# A nanobody along the strands of PITH domain-containing protein 1

On PITH domain-containing protein 1, this nanobody covered a patch of largely hydrophobic beta strands and the loops beside them, some of which carry acidic residues.

Target sequence: MGKLCGSSEGDAPFVESDDDEELLFNIPFTGSVKLKGVIVMGEDDGTHPAEMRLFRNIPHMSFDDTAKEPEQSFSLSRDPLGELEYPTKIARFSNVYHLSMHFPKNFGAETTKIFYIGLKGEWTEWGSR

Starting nanobody: QVQLVESGGGLVQAGGSLRLSCAASGFTNSYTLRRWYRQAPGKEREWVAAIYDPGGRIYYADSVKGRFTISRDNAKNTVYLQMNSLKPEDTAVYYCNVLRLSFIAFPNEYWGQGTQVTVSA

Backbone model:
Amino acid sequence: MGKLCGSSEGDAPFVESDDDEELLFNIPFTGSVKLKGVIVMGEDDGTHPAEMRLFRNIPHMSFDDTAKEPEQSFSLSRDPLGELEYPTKIARFSNVYHLSMHFPKNFGAETTKIFYIGLKGEWTEWGSR
Amino acid sequence: QVQLVESGGGLVQAGGSLRLSCAASGFTNSYTLRRWYRQAPGKEREWVAAIYDPGGRIYYADSVKGRFTISRDNAKNTVYLQMNSLKPEDTAVYYCNVLRLSFIAFPNEYWGQGTQVTVSA
Repeated sequence: MGKLCGSSEGDAPFVESDDDEELLFNIPFTGSVKLKGVIVMGEDDGTHPAEMRLFRNIPHMSFDDTAKEPEQSFSLSRDPLGELEYPTKIARFSNVYHLSMHFPKNFGAETTKIFYIGLKGEWTEWGSR
Repeated sequence: QVQLVESGGGLVQAGGSLRLSCAASGFTNSYTLRRWYRQAPGKEREWVAAIYDPGGRIYYADSVKGRFTISRDNAKNTVYLQMNSLKPEDTAVYYCNVLRLSFIAFPNEYWGQGTQVTVSA
């Protein structure tokens, strides 16, 4: 049995980038996560992210740090319904304590909007019975 | 405990109408994606319609656009699928689905047990 890890941004219906298309999320977990897949939901338009780059176990990643080679990269399709699951290379994501998600580009809009990011996998909380 | 209960299925002649309901219990939630799926015998489950609670955005599969209407009644925590101009190819078990949204989360997704819709020629 897993429980949800990571932070939500309250009740906001989406997150939107500021002056350009680039987004970076740093997600600390309260335990070890075996990440098997990711779902990325956005509009069926140019604001949808087009690429997702995943980094693991790098605390406090900055935009400058995104020059590092990601653990895995994905070309994204527009998915307003959350129908697409992007499978990870599971051997590379079997012990994730921090996940960083970098979205460097979208489908042609000035800003990027993401409604929801779903993390599929197995989770073990530290100190949990 | 979250539960989804579909109702309104049945047997109808081609050209007829049915209204499906999906009553939800065990949560109140301002951010959900409420969806209808269907599965015909021997086929993969396919998405039919969706309504996204924030802002009320509505999406339809091309095969049902113009014939089906999804709606909700938040006071009853119920989602409806009005199905008009039904065709034999609409015959399937129809499933209600709710995805509860926190911006970044493990999926918090729930399914109903399904309701049979049979459209005779």

Residues are numbered sequentially along each chain, not by an antibody scheme. Every structure and binding outcome here was predicted by computer, not measured.

At the start, the nanobody's CDR3 lay along the target strand running from F115 to W123, while CDR1, CDR2 and the framework surrounded the target's L81. Each round mutated the nanobody and compared the result with the baseline, the best design up to that point.

## Around the target's loops

Round 1 combined Y59M with F103Y, and computed binding went down sharply. Y59 in CDR2 had rested on the target's P80 and L81, while F103 in CDR3 touched V15, F25, I114 and F115. The variant could not be placed reliably. Losing one ring or adding a hydroxyl to the other might have been responsible, but the pair did not separate them.

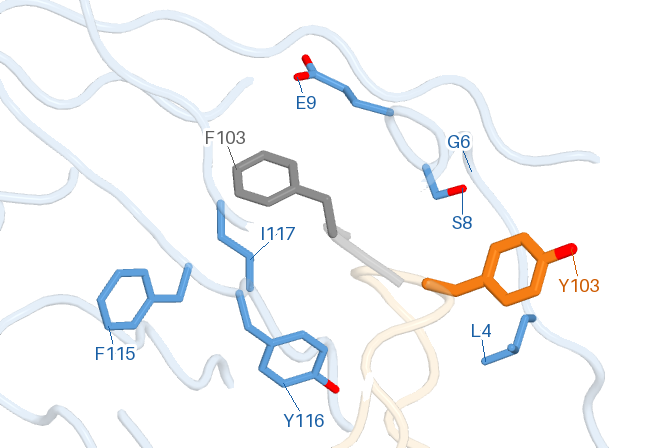
F103Y laid onto the earlier pose near the target's F115, Y116 and I117, with the old side chain gray, the new one orange and target residues blue. The close-ups each come from a single predicted structure, whose polar contacts are dashed; the text follows the consensus of the predictions, so the two can differ.

In round 2, R35Q alone was predicted to impair binding severely. R35 in CDR1 had hydrogen-bonded to the backbone of the target's L81, and no trustworthy complex emerged without it. Glutamine can also donate hydrogen bonds, so arginine's reach or positive charge probably mattered.

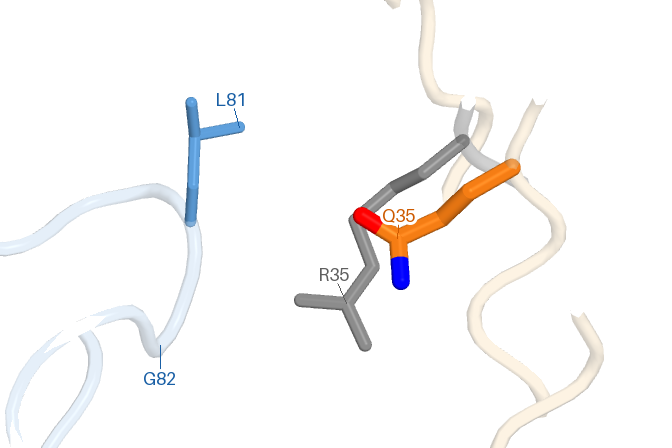
R35Q beside the target's L81 and G82.

Round 3 brought L33I and R57K, and predicted affinity fell. L33 in CDR1 had touched the target's M41 and L81, and R57 in CDR2 had leaned on F115 and formed a salt bridge with E43. The new pose was uncertain. Lysine kept the charge, while isoleucine moved a branch closer to the backbone and may have fitted less well.

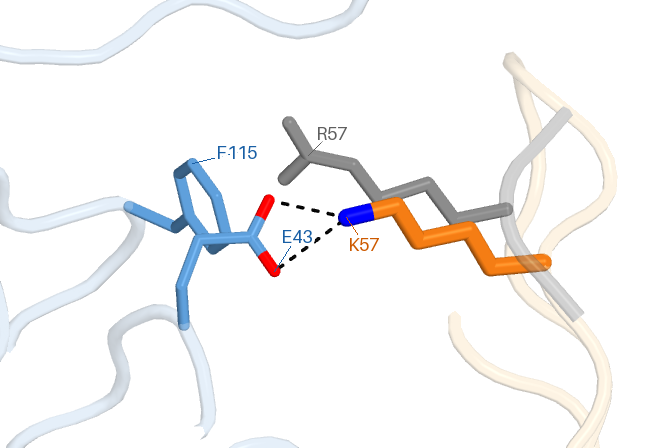
R57K near the target's E43 and F115.

With Y31S and F106L in round 4, the nanobody was predicted to bind worse. Y31 in CDR1 had covered the target's D11, A12 and P13, hydrogen-bonding to the D11 backbone. F106 in CDR3 had sat against V33, L119, G121 and W123. No dependable pose remained, and either lost aromatic ring could have removed useful packing.

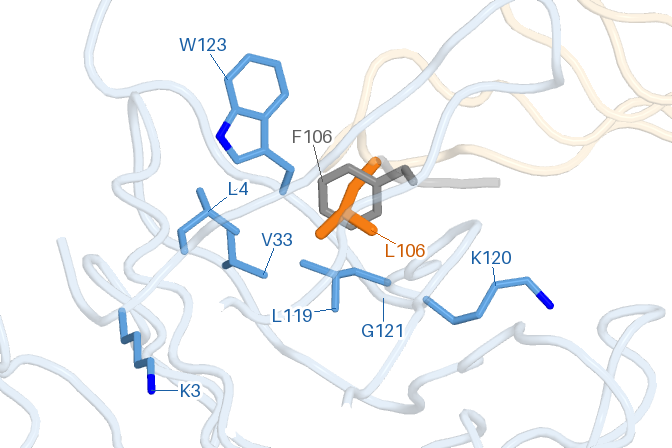
F106L among the target's V33, L119, G121 and W123.

## CDR3 along the target strand

Round 5 tried A105S, and computed binding stayed about level. Serine preserved alanine's backbone hydrogen bonds to the target's I117 and L119 and added hydrogen bonding to Y116. Meanwhile, the nanobody's Y52 lost its packing against the target's F115, as did R57 against E43, perhaps offsetting the gain. The baseline kept alanine.

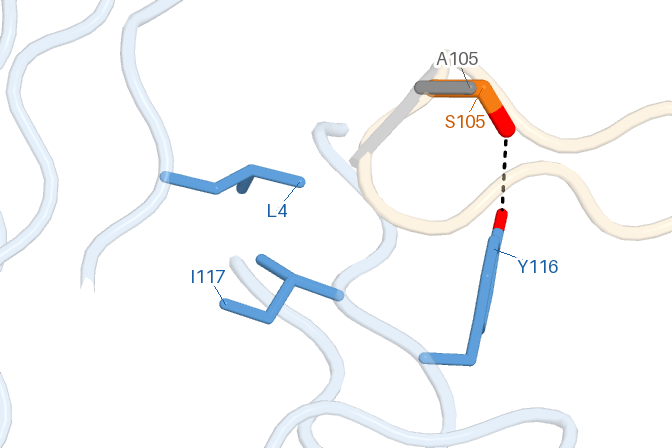
A105S next to the target's Y116 and I117.

For A50V with P107T in round 6, the predicted effect was negative. A50 in CDR2 had only grazed the target's L81, and P107 in CDR3 had lain against K120. Valine might have crowded the first site, or threonine's hydroxyl might have suited the second poorly, but the pose was too uncertain to tell.

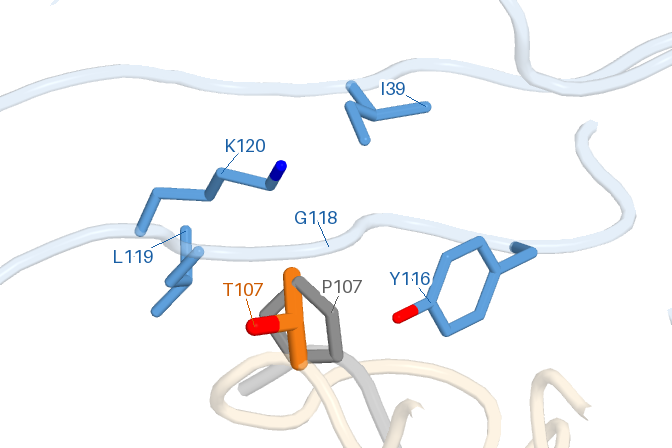
P107T near the target's G118, L119 and K120.

Round 7 paired P54V with I104V, and computed binding went down. P54 in CDR2 had scarcely reached the target's P13, whereas I104 had nestled among F25, I27, I117 and L119. The complex was not modelled with confidence, though a shorter side chain plausibly filled that hydrophobic patch less well.

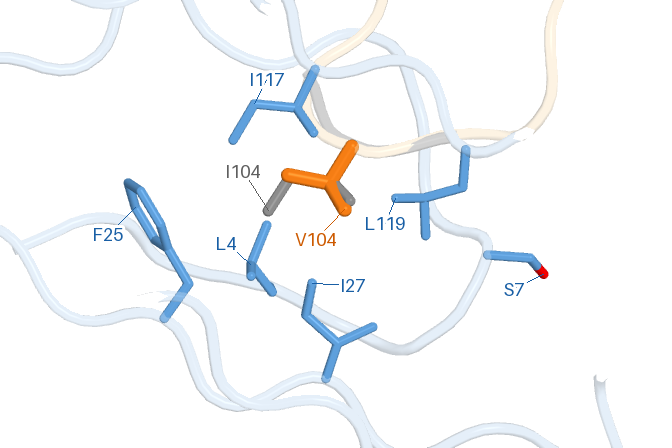
I104V facing the target's F25, I27, I117 and L119.

Predicted affinity fell steeply in round 8, with S102V and I104N. S102 in CDR3 had merely brushed the target's S8 and Y116. The variant had no reliable pose, but a polar amide at 104, among the target's hydrocarbon side chains, seemed the likelier problem.

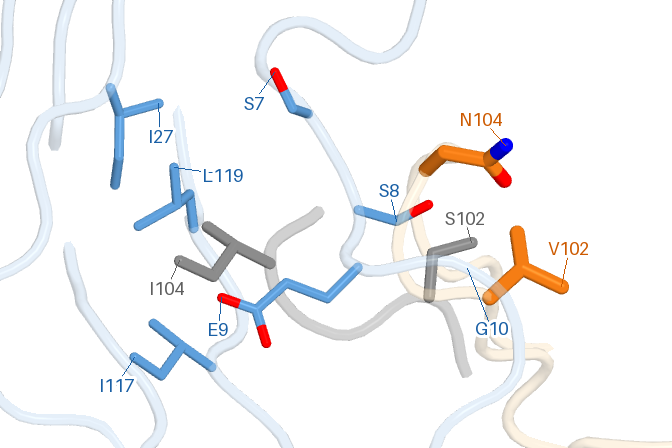
I104N and S102V laid onto the earlier pose, near the target's S8, I27, I117 and L119.

Round 9 introduced R57I and F106E, and the design was predicted to bind much worse. Isoleucine could not form a salt bridge with the target's E43, and glutamate put a charge where phenylalanine had met V33, L119 and W123. Either could explain the result, and no credible complex was available to distinguish them.

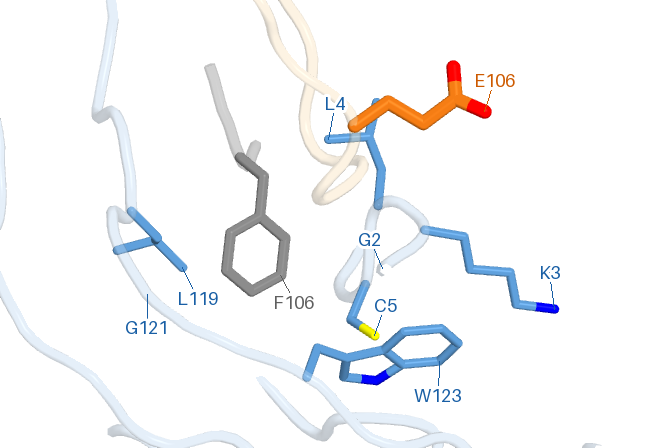
F106E laid onto the earlier pose, by the target's L119, G121 and W123.

## CDR2 and its neighbors

In round 10, P54V with N108V left predicted affinity essentially unchanged. V54 now packed against the target's A12 and P13, while position 108 in CDR3 made no lasting contact before or after. The nanobody's G55 gained a backbone hydrogen bond to the target's G10, but F103 lost its bond to I117, and Y52 left F115. Neither mutation was kept. Since P54V was tolerated here, I104V became the stronger suspect in round 7.

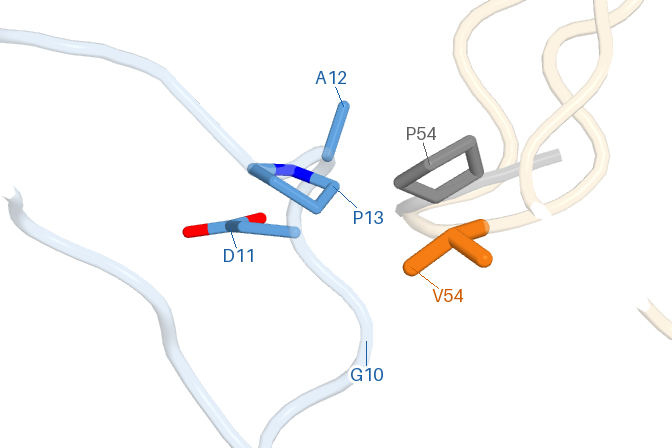
P54V beside the target's G10, D11, A12 and P13.

Round 11's R35G and Y52L were predicted to impair binding. Glycine removed the side chain that had bonded to the target's L81 backbone, and leucine replaced the CDR2 ring that had touched F115. The pose was unresolved, but the outcome agreed with round 2 in pointing to a role for arginine at 35.

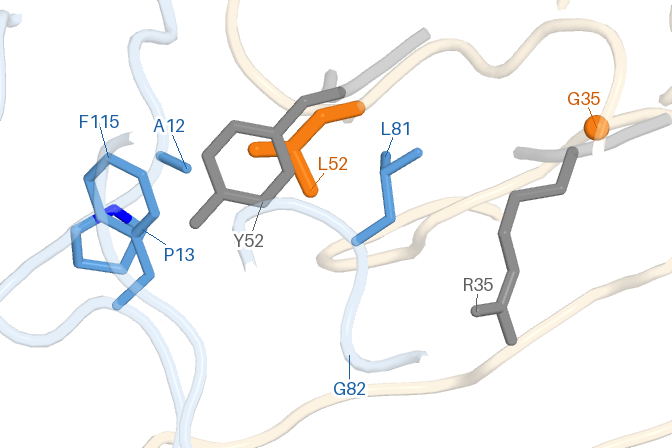
Y52L and R35G with the target's L81, G82 and F115.

## The CDR3 backbone and its side chains

Round 12 made the single mutation P107V, and computed binding went up. Valine kept the contact with the target's K120, added G118 and formed a backbone hydrogen bond with L119. Proline lacks a backbone NH, so replacing it probably extended the strand pairing. Threonine had offered that NH too, but was more polar and came with A50V.

Elsewhere, the nanobody's G56 gained a backbone bond to the target's G10, while Y52 and R57 lost their packing on F115 and E43, respectively. This design became the baseline.

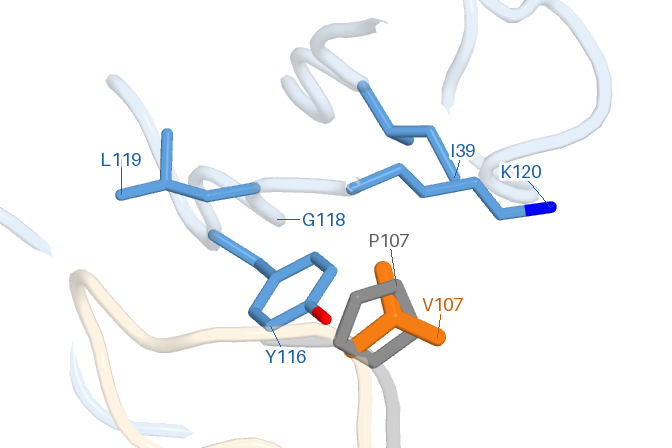
P107V alongside the target's G118, L119 and K120.

F103P, in round 13, had a roughly neutral predicted effect. Proline kept the backbone bond to the target's I117 but gave up packing against V15, F25 and I114 through Y116, and the bond from the nanobody's G56 to G10 disappeared. The contacts did not explain why this cost so little. Phenylalanine stayed.

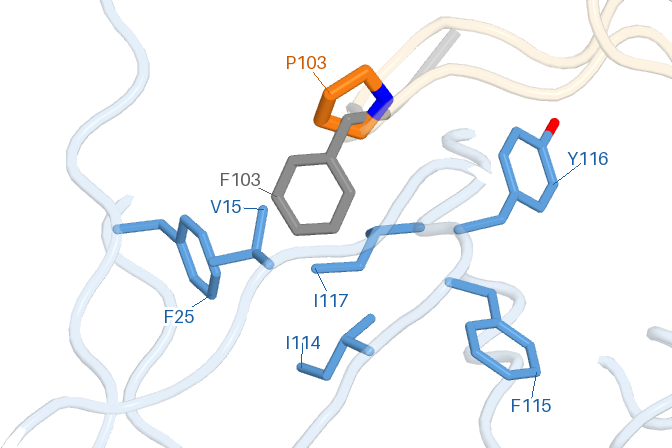
F103P near the target's V15, F25, I114 and F115.

Round 14 tested A105Q, and computed binding hardly moved. Glutamine maintained the backbone bonds to the target's I117 and L119 and lay against Y116, while the nanobody's F103 lost Y116 and G56 lost G10. As with serine, the main chain appeared to do the work here, and the mutation was not carried forward.

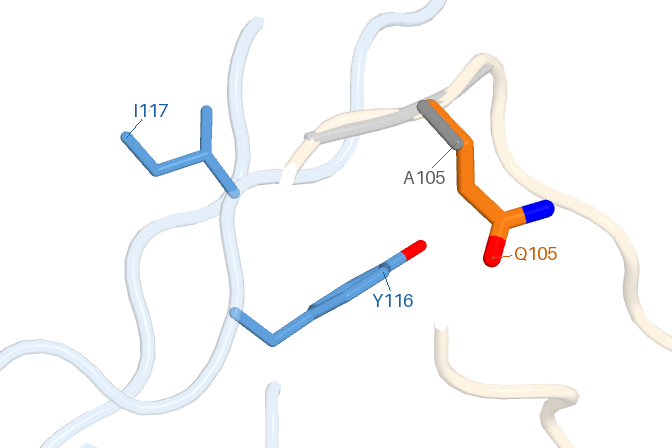
A105Q by the target's Y116 and I117.

## The hydrophobic patch and its rim

Round 15 combined Y52F and I104L, and predicted affinity rose. In the baseline, Y52 touched the target's M41 and hydrogen-bonded to the P80 backbone, and phenylalanine retained only the M41 contact. L104 kept F25, I27 and I117 and reached L119, which isoleucine had stopped touching. The bond between the nanobody's G56 and the target's G10 was lost. Leucine may have fitted the patch better, but the credit belonged to the pair, and both entered the baseline.

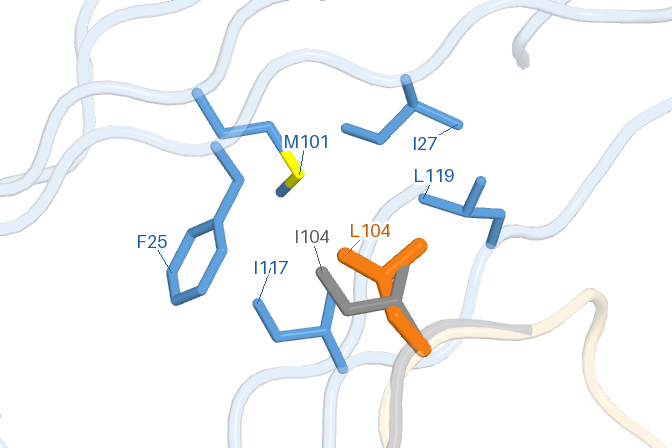
I104L among the target's F25, I27, I117 and L119.

In round 16, F103Q with L104V was predicted to bind worse. Q103 held the backbone bond to the target's I117 but lost the ring's packing, while V104 touched the same residues as leucine had. Because proline had shed that packing without penalty, glutamine's polarity or valine's smaller volume seemed a better explanation.

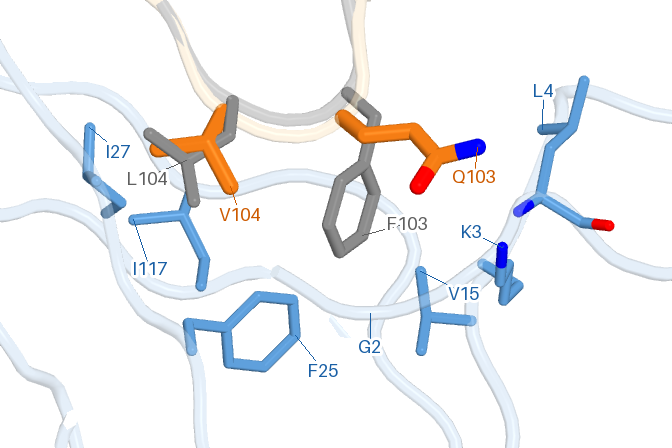
F103Q and L104V near the target's V15, F25, I27 and I117.

Round 17 joined F103L to A105V, and the predicted effect was strongly negative. L103 kept the target's V15 and F115 and gained F14, but lost F25, I114 and Y116. V105 packed on Y116, and the backbone bonds at both positions survived. The nanobody's F106 also lost the target's W123. A branched residue at 105 may have shifted the loop, though these contacts did not fully account for so large a drop.

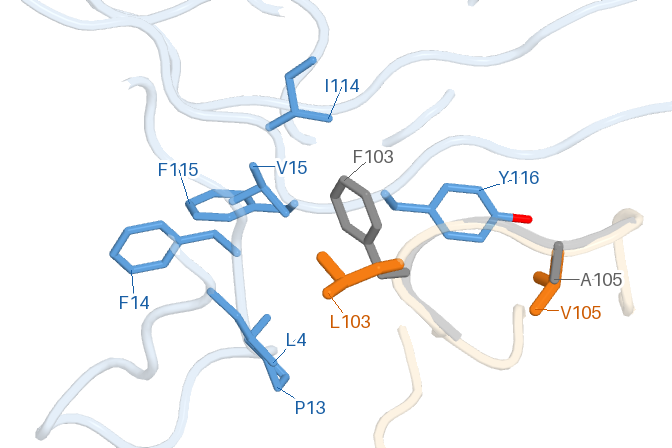
F103L and A105V with the target's F14, V15, F115 and Y116.

R57K and L99R, in round 18, were predicted to improve binding, and both were kept. K57 preserved the salt bridge with the target's E43. R99 in CDR3 still lay against Y116, as leucine had, and added a hydrogen bond to the G82 backbone. The nanobody's A50 and F52 also settled against L81. Arginine's combination of a long nonpolar stem and a polar tip plausibly helped, although neither mutation was tested alone. Lysine's acceptability here also cast suspicion on L33I in round 3.

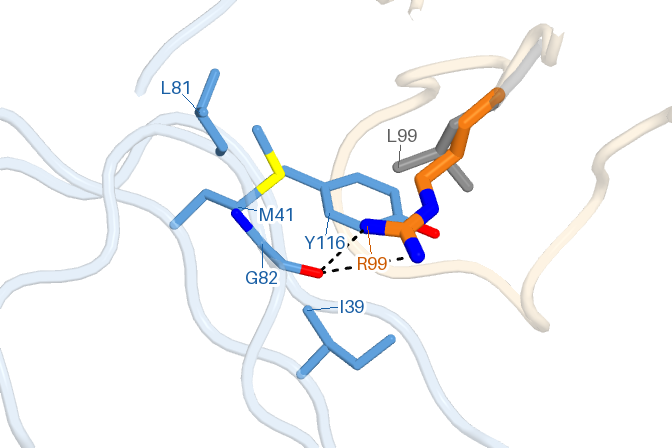
L99R near the target's L81, G82 and Y116.

## What this target wants

The best design carried Y52F, R57K, L99R, I104L and P107V. It was predicted to bind far better than the starting nanobody, with a confidently modelled interface.

Final nanobody: QVQLVESGGGLVQAGGSLRLSCAASGFTNSYTLRRWYRQAPGKEREWVAAIFDPGGKIYYADSVKGRFTISRDNAKNTVYLQMNSLKPEDTAVYYCNVRRLSFLAFVNEYWGQGTQVTVSA

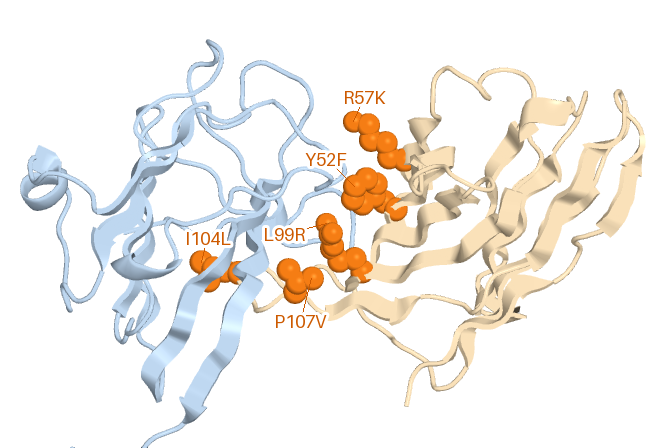
The final complex, with the target pale blue, the nanobody pale orange and side chains that differ from the start as orange spheres.

The predictions favored a CDR3 that paired with the target's strand at I117 and L119, through the backbone of A105 and V107. They preferred valine to proline at 107, and leucine at 104 for the patch around the target's F25 and I27. F106 stayed aromatic against the target's V33 and W123. Position 105 accepted serine or glutamine, and 103 accepted proline, without a gain.

Around the target's L81, the favored design placed the nanobody's L33, W47, A50, F52 and Y59 as a largely hydrophobic cradle. Positive side chains lined the rim: R35 met the target's L81 backbone and E83, R99 met G82, and K57 met E43.

The clearest change to avoid was replacing R35. The predictions also disfavored smaller or polar residues at 104, leucine or glutamate at 106, isoleucine at 57, and F103L together with A105V, although those warnings all came from paired mutations.